# Replacements in an antibody Fv directed at a bacterial CoA-binding protein

The target was a bacterial CoA-binding protein, possibly a single domain of it. The site combined an acidic loop with an adjacent helical surface bearing hydrophobic and polar side chains. Nothing here was measured: all structures and effects came from a structure prediction model.

Target sequence: MQHNNSAPSIATDDELREVLAAARMIAVIGLSDDVDRPSYGVAQYLQRQGYRIIPVNPEISTVLGEPAYPDLLSVPDAVDIVDIFRRSSAVSGHVDEVIEKGAKLIWMQLGVRDDAAADRARRAGIPVITNRCLAVEHNRLVRWRR

Starting Fv: VH: QVQLQQSDAELVKPGASVKISCKASGYTDEMPNIHWVKQKPEQGLEWIGYIQLFFGITKYNEKFKGKATLTADKSSSTAYMQLNSLTSEDSAVYFCKMSGGSYWGQGTTLTVSS VL: DIVMTQSQKFMSTSLGNRVSVTCKASQNVGDRYAWFQQKPGQSPKTLIYSKNTRNSGVPDRFTGSGSGTDFTLTINNVQSEDLAEYFCQQIYTTPSTFGGGTKLEIK

Here is the predicted structure of the unmutated complex.
């Protein structure tokens, strides 16, 4: 299945805002159950904004009241955004799973970057953000309006 | 290097309120939590709760709900703990602690005396 | 709430000895715990945290072991500056809870 005719654009702040506002289901790869880790704080913020958080981490069973899955392909639900908190060397495999499962946006958090994997996802019709915090950008783009 | 600077010791009357501050600097984490801990002389430690410094998300120990209120000022990187309806049981040293390791404030001694 | 128990309130030893401070959790906390040191009149200092990880700047004579419910802080080659109180803490679930402390005296 190709994504290219229905893939959202994120070239502008308004386009990214629309993707974030329309999303409902966010898979968080590498979500920790440690309240002091950045992945927890970001997921907690997004959950408080009304998103359904789907934790993906083989080392945990439950976080933020949600059951965790060992990998993305075992998630039964369709996902809108895949948010990645993994070291850059692990990103390539996760991106390949997203291409197989489908999503509207891949988000690589601060310090997470793999340009080759990002290019593969973009060629598959999935826009990619790298080295940014989803919570910070969501607060800037979506929460600030009248 | 991370530093947590707490406000000075307080001497207050029963029934009053007090607001203790914890100013953070030198951290690189975009989502830091500030935890608050109570220590009474010759007694153990009690976890009060935490606040996420930038978005103000809080979690409380149920024991301290109604006693403690956690707030934060993102622009100054400062967390606050307000303690209400003070009694002698609130006399303690209060520490703040930043998420991610060994970063403790110097402590703020609160003395509640009639 | 998870109760953290340090059964020994006081321990006494000599310079150069090896001591073990123990802590027991009332429930399985996996490896989500910490040890910290508090010298008289000072702020606590975190020694060991999750997965028995020694905190930066902590001498390698401090080691943590255990998981689940039983945890041990071992101090090898005890030095005079190790005169302190040692607390365990579970960081597995809220409310986070602390052991009652173990005071180490050095002869």
């Amino acid at each position: 299945m190709q994504h290219n005719n229905s893939a959202p654009s994120i070239a502008t702040d308004d386009e990214l805002r629309e993707v974030l506002a329309a999303a409902r289901m966010i898979a968080v790869i590498g979500l920790s159950d440690d309240v002091d880790r950045p992945s927890y704080g970001v997921a907690q913020y997004l959950q408080r904004q009304g998103y359904r958080i789907i934790p993906v981490n083989p080392e945990i069973s439950t976080v933020l009241g949600e059951p965790a899955y060992p990998d993305l392909l075992s998630v039964p639900d369709a996902v809108d955004i895949v948010d990645i908190f993994r070291r850059s060397s692990a990103v390539s495999g996760h991106v390949d799973e997203v291409i197989e499962k489908g999503a509207k946006l891949i988000w690589m958090q601060l310090g997470v970057r793999d340009d080759a994997a990002a290019d593969r996802a973009r060629r598959a019709g999935i826009p990619v953000i790298t080295n940014r915090c989803l919570a910070v950008e969501h607060n800037r783009l979506v929460r600030w309006r009248r | 290097q991370v530093q947590l600077q707490q406000s000075d010791a307080e001497l207050v009357k029963p029934g009053a309120s007090v607001k203790i501050s914890c100013k953070a600097s030198g951290y690189t984490d975009e989502m830091p939590n500030i935890h608050w801990v109570k220590q009474k002389p010759e007694q153990g430690l009690e976890w009060i709760g935490y606040i996420q410094l930038f978005f103000g998300i809080t979690k409380y120990n149920e024991k301290f709900k109604g006693k403690a209120t956690l707030t934060a000022d993102k622009s100054s990187s400062t967390a606050y703990m307000q303690l209400n309806s003070l009694t002698s049981e609130d006399s303690a040293v209060y520490f703040c602690k930043m998420s991610g390791g060994s970063y403790w404030g110097q402590g703020t001694t609160l003395t509640v005396s009639s | 709430d998870i109760v953290m128990t340090q059964s020994q309130k006081f321990m006494s030893t000599s310079l150069g000895n090896r001591v073990s401070v123990t802590c027991k959790a009332s429930q399985n906390v996996g490896d989500r715990y910490a040890w910290f040191q508090q010298k008289p009149g000072q702020s606590p200092k975190t020694l060991i945290y999750s997965k028995n990880t020694r905190n930066s700047g902590v001498p390698d004579r401090f080691t943590g072991s255990g998981s689940g419910t039983d945890f041990t802080l071992t101090i090898n080659n005890v030095q005079s500056e190790d005169l302190a109180e040692y607390f365990c803490q579970q960081i597995y679930t809220t409310p986070s809870t602390f052991g009652g402390g173990t005071k180490l005296e050095i002869k």

Numbering runs sequentially along each chain. Binder residues are labelled heavy-chain or light-chain; all others belong to the target.

In the starting design, heavy-chain Asn33, His35 and Ser99 surrounded Asp36 in the loop, while light-chain Arg32 paired with Asp33 and Asp34. Heavy-chain Met31, Phe55 and Ile57 lay against the helices. Each variant was built on, and compared with, the best design so far, the incumbent.

## 1. Heavy-chain F55V and light-chain K51L

Predicted affinity fell sharply with F55V and K51L. Heavy-chain Phe55, in CDR-H2, had rested against Tyr45, Ala135 and Asn139, whereas light-chain Lys51, in CDR-L2, only grazed Glu59. The variant could not be placed reliably. Valine probably lacked the reach of the ring, although the lost positive charge may also have mattered.

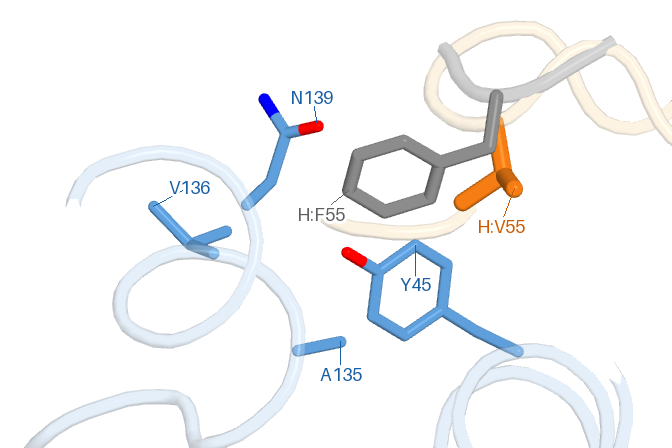
Heavy-chain F55V overlaid on the incumbent's pose near Tyr45, Ala135 and Asn139, with the old side chain gray, the new one orange and target residues blue. The close-ups each come from a single predicted structure, whose polar contacts are dashed; the text counts only contacts that most of the models share.

## 2. Heavy-chain Y50N and S99T

This pair was computed to be strongly unfavorable. Heavy-chain Tyr50, in CDR-H2, had covered Val35 and hydrogen-bonded to Gln44, and heavy-chain Ser99, in CDR-H3, had touched Asp36. No dependable pose remained. Asparagine offers little nonpolar surface to a valine, and threonine's extra methyl might have crowded the aspartate.

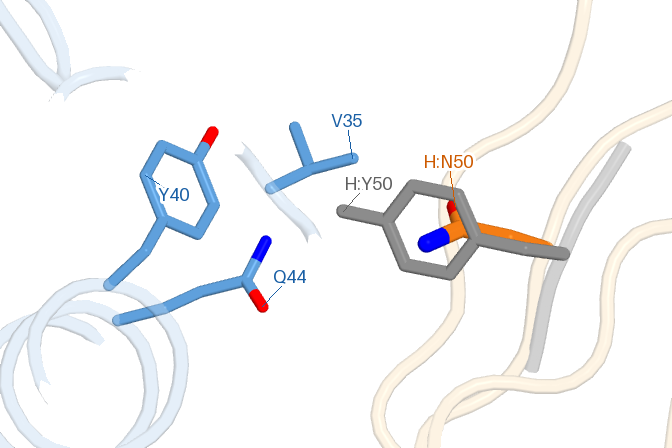
Heavy-chain Y50N with target Val35, Tyr40 and Gln44.

## 3. Heavy-chain H35Y and F55N

With H35Y and F55N, the Fv was much less likely to bind, by the model. Heavy-chain His35, in CDR-H1, had hydrogen-bonded to Asp36, and the longer tyrosine may not have fitted there. Asparagine meanwhile put a small amide where a ring had met Tyr45. The pose was too uncertain to assign new contacts.

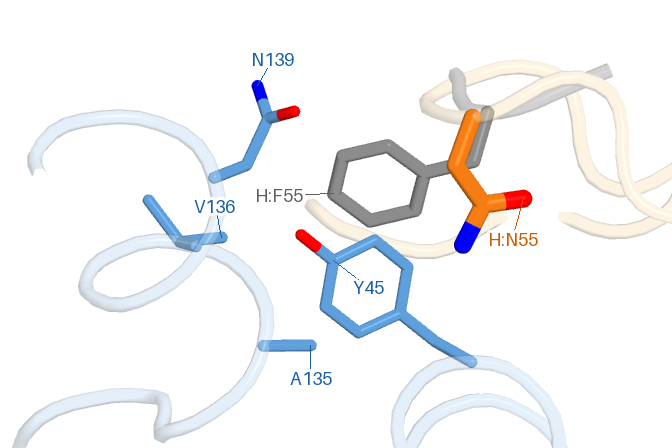
Heavy-chain F55N with target Tyr45, Ala135 and Asn139.

## 4. Heavy-chain Y50W and F55L

Combining Y50W with F55L caused a large fall in predicted affinity. Both replacements look conservative, yet no reliable complex emerged. Tryptophan may have been too broad for the space beside Val35, and leucine, although hydrophobic, lacks the flat face that heavy-chain Phe55 had offered the helices.

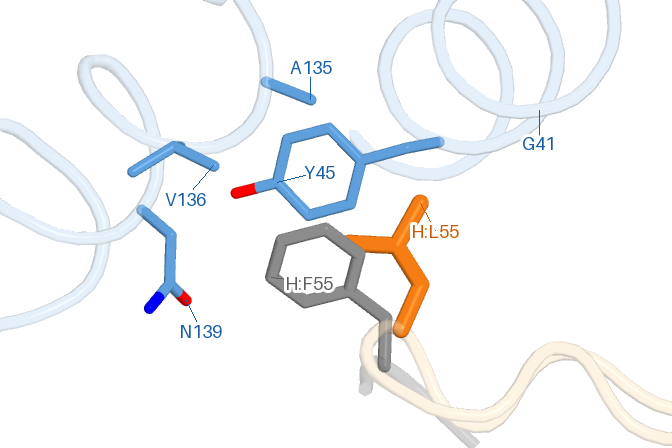
Heavy-chain F55L overlaid on the incumbent's pose beside Tyr45, Ala135 and Asn139.

## 5. Heavy-chain D29M and M31R

The model judged D29M with M31R highly unfavorable. In CDR-H1, heavy-chain Asp29 had only brushed Asp36 and Pro38, but heavy-chain Met31 had lain on Gly41 and Val42. The variant's placement was uncertain. Bringing a charge onto that nonpolar patch was a plausible cost.

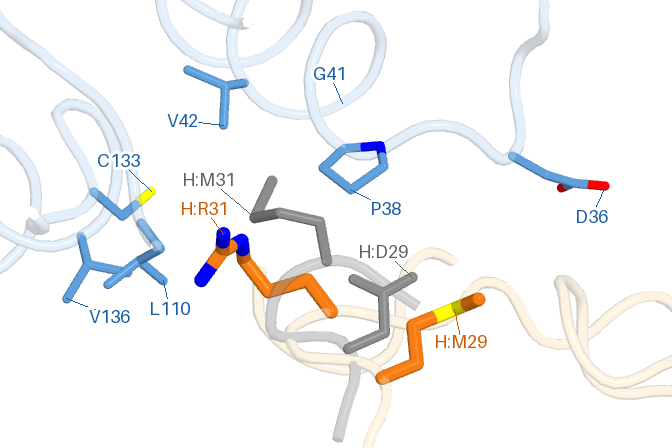
Heavy-chain M31R and D29M with target Asp36, Pro38, Gly41 and Val42.

## 6. Heavy-chain F55S and G56P

Binding became far less likely, by the model, after F55S and G56P, and no convincing pose was found. Serine removed the ring that had contacted Tyr45, Ala135 and Asn139. Heavy-chain Gly56 had scarcely reached Arg48, but replacing a flexible glycine with proline could have distorted CDR-H2.

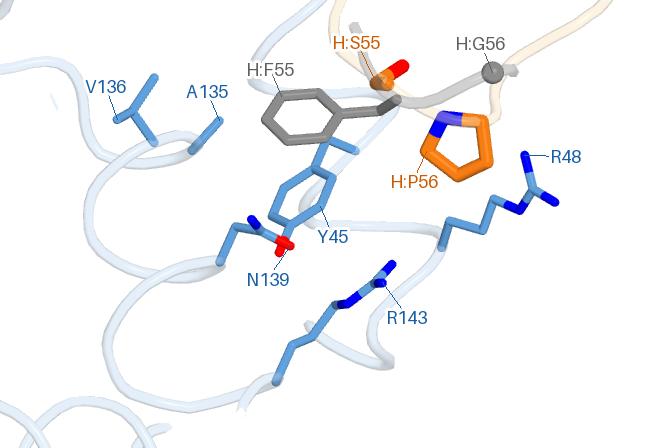
Heavy-chain F55S and G56P overlaid on the incumbent's pose near Tyr45, Arg48, Ala135 and Asn139.

## 7. Heavy-chain M31E and S99G

Predicted affinity dropped steeply for M31E with S99G. The complex was again poorly defined. Glycine removed a side chain that had touched Asp36, and glutamate put a charge where methionine had met Gly41 and Val42. Both charges had now fared badly at heavy-chain position 31, suggesting a nonpolar preference, though neither was tested alone.

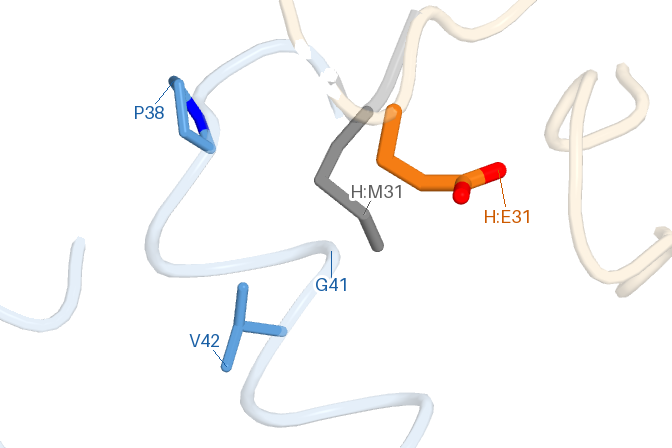
Heavy-chain M31E overlaid on the incumbent's pose by Pro38, Gly41 and Val42.

## 8. Heavy-chain Y50L and I57L, light-chain K51H

Together, Y50L, I57L and K51H were computed to be unfavorable. Heavy-chain Leu50 still touched Val35 but could not hydrogen-bond to Gln44. Heavy-chain Leu57, in CDR-H2, kept isoleucine's contacts with Gln44, Tyr45 and Arg48, and light-chain His51 lost the faint approach to Glu59.

Heavy-chain Phe54 and Lys59 gained contacts with Val136 and Val35, respectively, while heavy-chain His35 sat less closely against Asp36. A looser grip on the loop may have outweighed those gains.

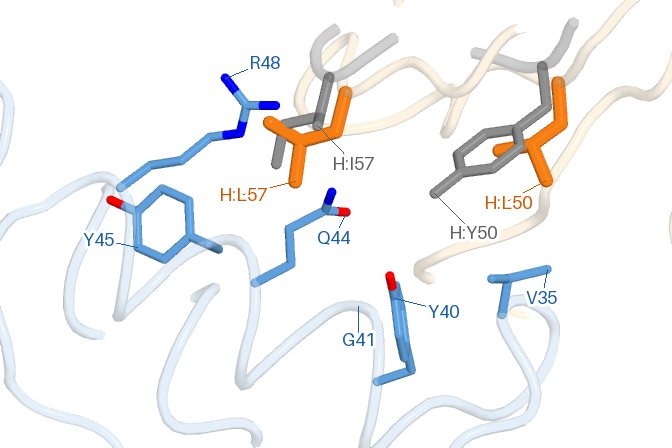
Heavy-chain I57L and Y50L with target Val35, Gln44, Tyr45 and Arg48.

## 9. Heavy-chain Y50W and F55S

Paired with each other, Y50W and F55S greatly lowered predicted affinity. No trustworthy pose survived the changes beside Val35 and Tyr45. Every variant lacking heavy-chain Phe55 had behaved this way, pointing to a need for the ring, although each carried a second replacement.

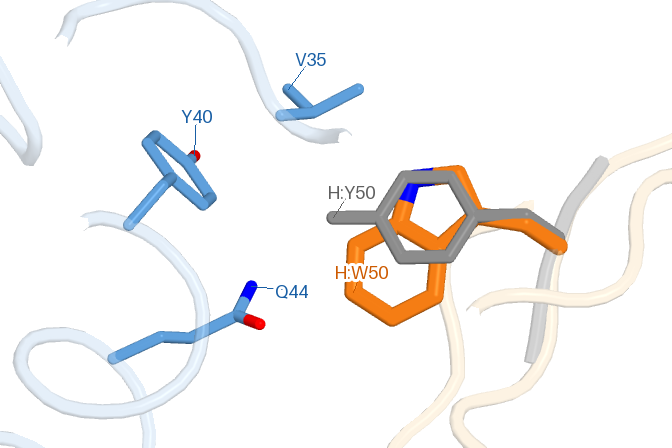
Heavy-chain Y50W overlaid on the incumbent's pose near Val35, Tyr40 and Gln44.

## 10. Heavy-chain E30M and Y50N

The variant carrying E30M and Y50N was less likely to bind, by the model. In CDR-H1, heavy-chain Met30 kept glutamate's contact with Leu110 and added Val136, which heavy-chain Phe54 also reached. However, heavy-chain Asn50 hardly met Val35 and lost the bond to Gln44, and heavy-chain Asn33 lost its hydrogen bond to Asp36. Extra hydrophobic contact apparently did not compensate for a weakened hold on the loop.

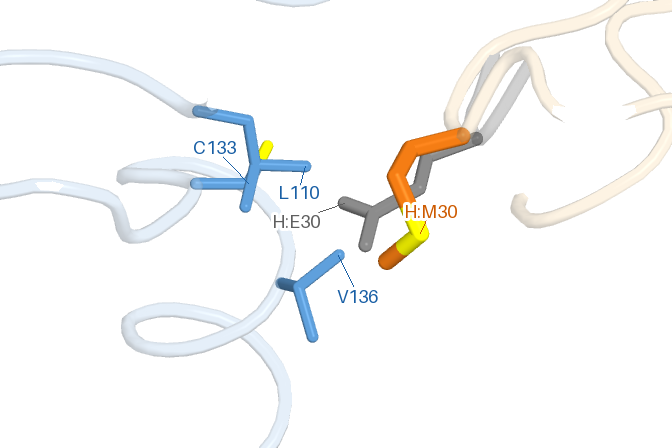
Heavy-chain E30M with target Leu110, Cys133 and Val136.

## 11. Heavy-chain S102H and light-chain S96R

Predicted affinity rose with S102H and S96R, making this variant the incumbent. Neither serine had made a steady target contact, nor did heavy-chain His102 in CDR-H3. Light-chain Arg96, in CDR-L3, formed salt bridges with both Asp34 and Asp36, while light-chain Arg32 gave up Asp34 and kept Asp33.

The two arginines thus covered three carboxylates. That was the likeliest explanation, although an indirect contribution from the histidine could not be excluded.

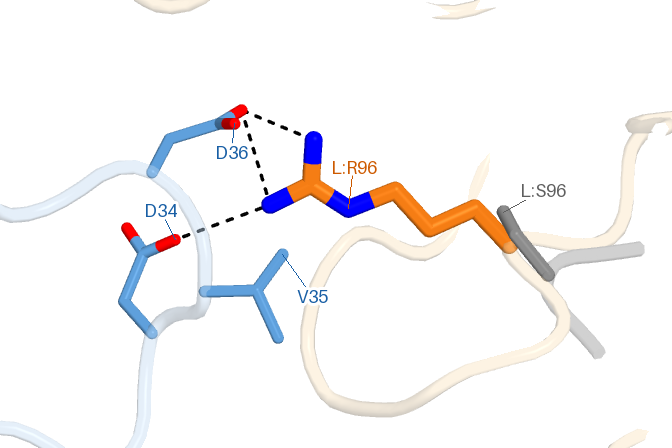
Light-chain S96R with target Asp34, Val35 and Asp36.

## 12. Heavy-chain Y50V and light-chain R96T

Introducing Y50V and R96T was computed to be very unfavorable. Heavy-chain Val50 lost Val35 and Gln44 and merely skimmed Asp36. Light-chain Thr96, short and uncharged, lost both salt bridges. Light-chain Arg32 returned to Asp34, but that was evidently too little to offset two losses around the same loop.

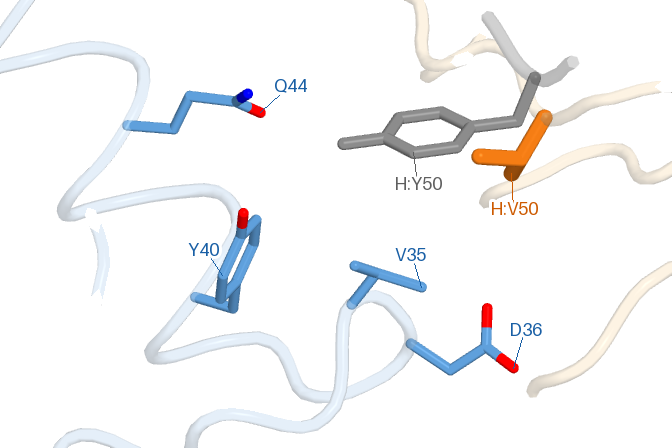
Heavy-chain Y50V with target Val35, Asp36, Tyr40 and Gln44.

## 13. Heavy-chain I57F and light-chain G30R

The model found I57F with G30R favorable, and both were carried forward. Heavy-chain Phe57 met Gln44, Tyr45 and Arg48, as isoleucine had, perhaps covering them better with its broad face. Light-chain Arg30, in CDR-L1, came just within reach of Glu59 where glycine had made no steady contact, possibly adding weak electrostatic attraction.

Heavy-chain Tyr50 lost its hydrogen bond to Gln44, so that bond appeared dispensable here.

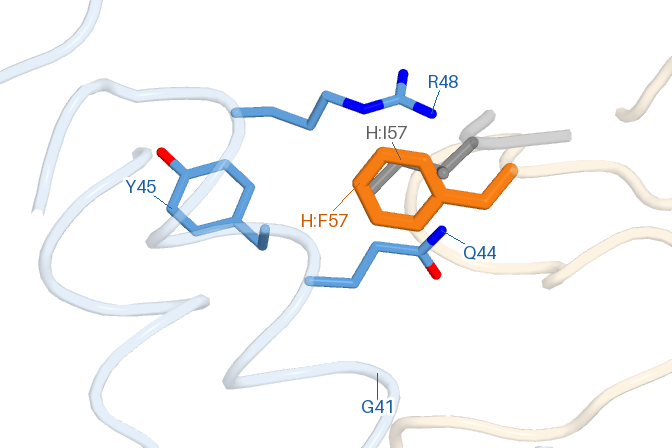
Heavy-chain I57F with target Gln44, Tyr45 and Arg48.

## 14. Heavy-chain E30P, P32V and G101P

These three replacements made binding more likely, by the model, and all entered the incumbent. Heavy-chain Pro30 touched Val136 where glutamate had touched Leu110. Heavy-chain positions 32, in CDR-H1, and 101, in CDR-H3, made no steady target contact before or after. Heavy-chain Asp29 settled against Pro38, while heavy-chain Met31 left Gly41.

The contacts alone did not explain the gain. Moving and adding prolines may have shaped the loops more suitably.

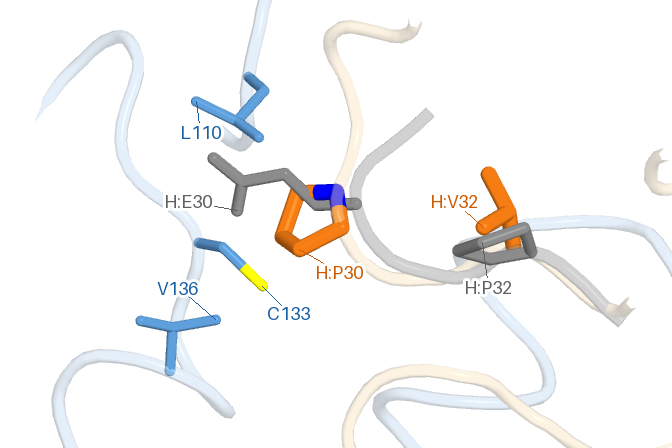
Heavy-chain E30P and P32V with target Leu110, Cys133 and Val136.

## 15. Heavy-chain F57Y and light-chain R30I

Predicted affinity was essentially unchanged by F57Y with R30I, so the incumbent stood. Heavy-chain Tyr57 retained Gln44, Tyr45 and Arg48, with no new hydrogen bond from its hydroxyl. Light-chain Ile30 lost arginine's marginal contacts with Asp33 and Glu59. Unless opposing effects cancelled, either ring served and the arginine contributed little.

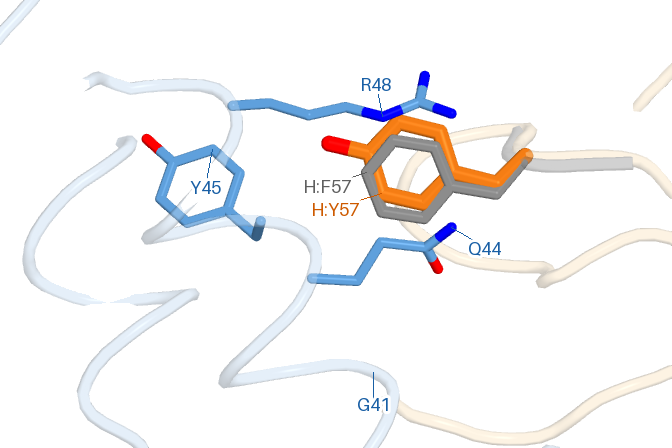
Heavy-chain F57Y with target Gln44, Tyr45 and Arg48.

## The resulting design

Variant 14 was the best overall, with a confidently modelled interface and a much higher predicted likelihood of binding than the start. It carried heavy-chain E30P, P32V, I57F, G101P and S102H, and light-chain G30R and S96R.

Final Fv: VH: QVQLQQSDAELVKPGASVKISCKASGYTDPMVNIHWVKQKPEQGLEWIGYIQLFFGFTKYNEKFKGKATLTADKSSSTAYMQLNSLTSEDSAVYFCKMSGPHYWGQGTTLTVSS VL: DIVMTQSQKFMSTSLGNRVSVTCKASQNVRDRYAWFQQKPGQSPKTLIYSKNTRNSGVPDRFTGSGSGTDFTLTINNVQSEDLAEYFCQQIYTTPRTFGGGTKLEIK

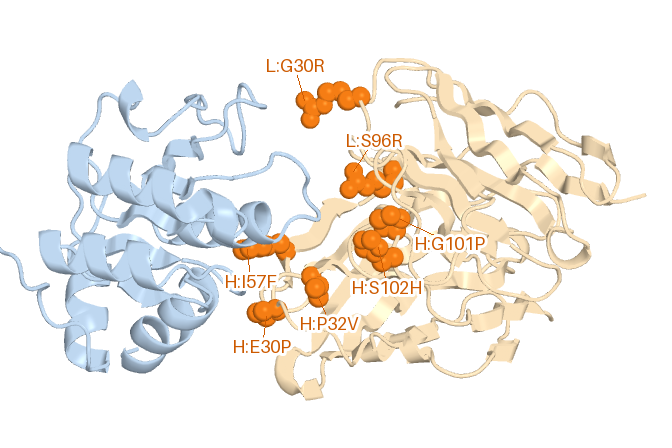
The final complex, with the target pale blue, the binder pale orange and side chains that differ from the start as orange spheres.

## What the target wants from a binder

At the acidic loop, the predictions favored positive charge and hydrogen-bonding partners. Light-chain Arg32 paired with Asp33, and light-chain Arg96 with Asp34 and Asp36. Heavy-chain Asn33 and His35 hydrogen-bonded to Asp36, with heavy-chain Ser99 alongside. Val35 was held through its backbone by heavy-chain Asn33 and covered by heavy-chain Tyr50.

On the helices, they favored aromatic and nonpolar side chains: heavy-chain Phe55 against Tyr45, Ala135 and Asn139, and phenylalanine or tyrosine at heavy-chain position 57 across Gln44, Tyr45 and Arg48. Heavy-chain Met31 covered Pro38 and Val42, and heavy-chain Pro30 and Phe54 met Val136.

The predictions argued against replacing heavy-chain Tyr50 or Phe55, charging heavy-chain position 31, or disturbing the side chains around Asp36. Because replacements always came in combination, each of these preferences remained an inference.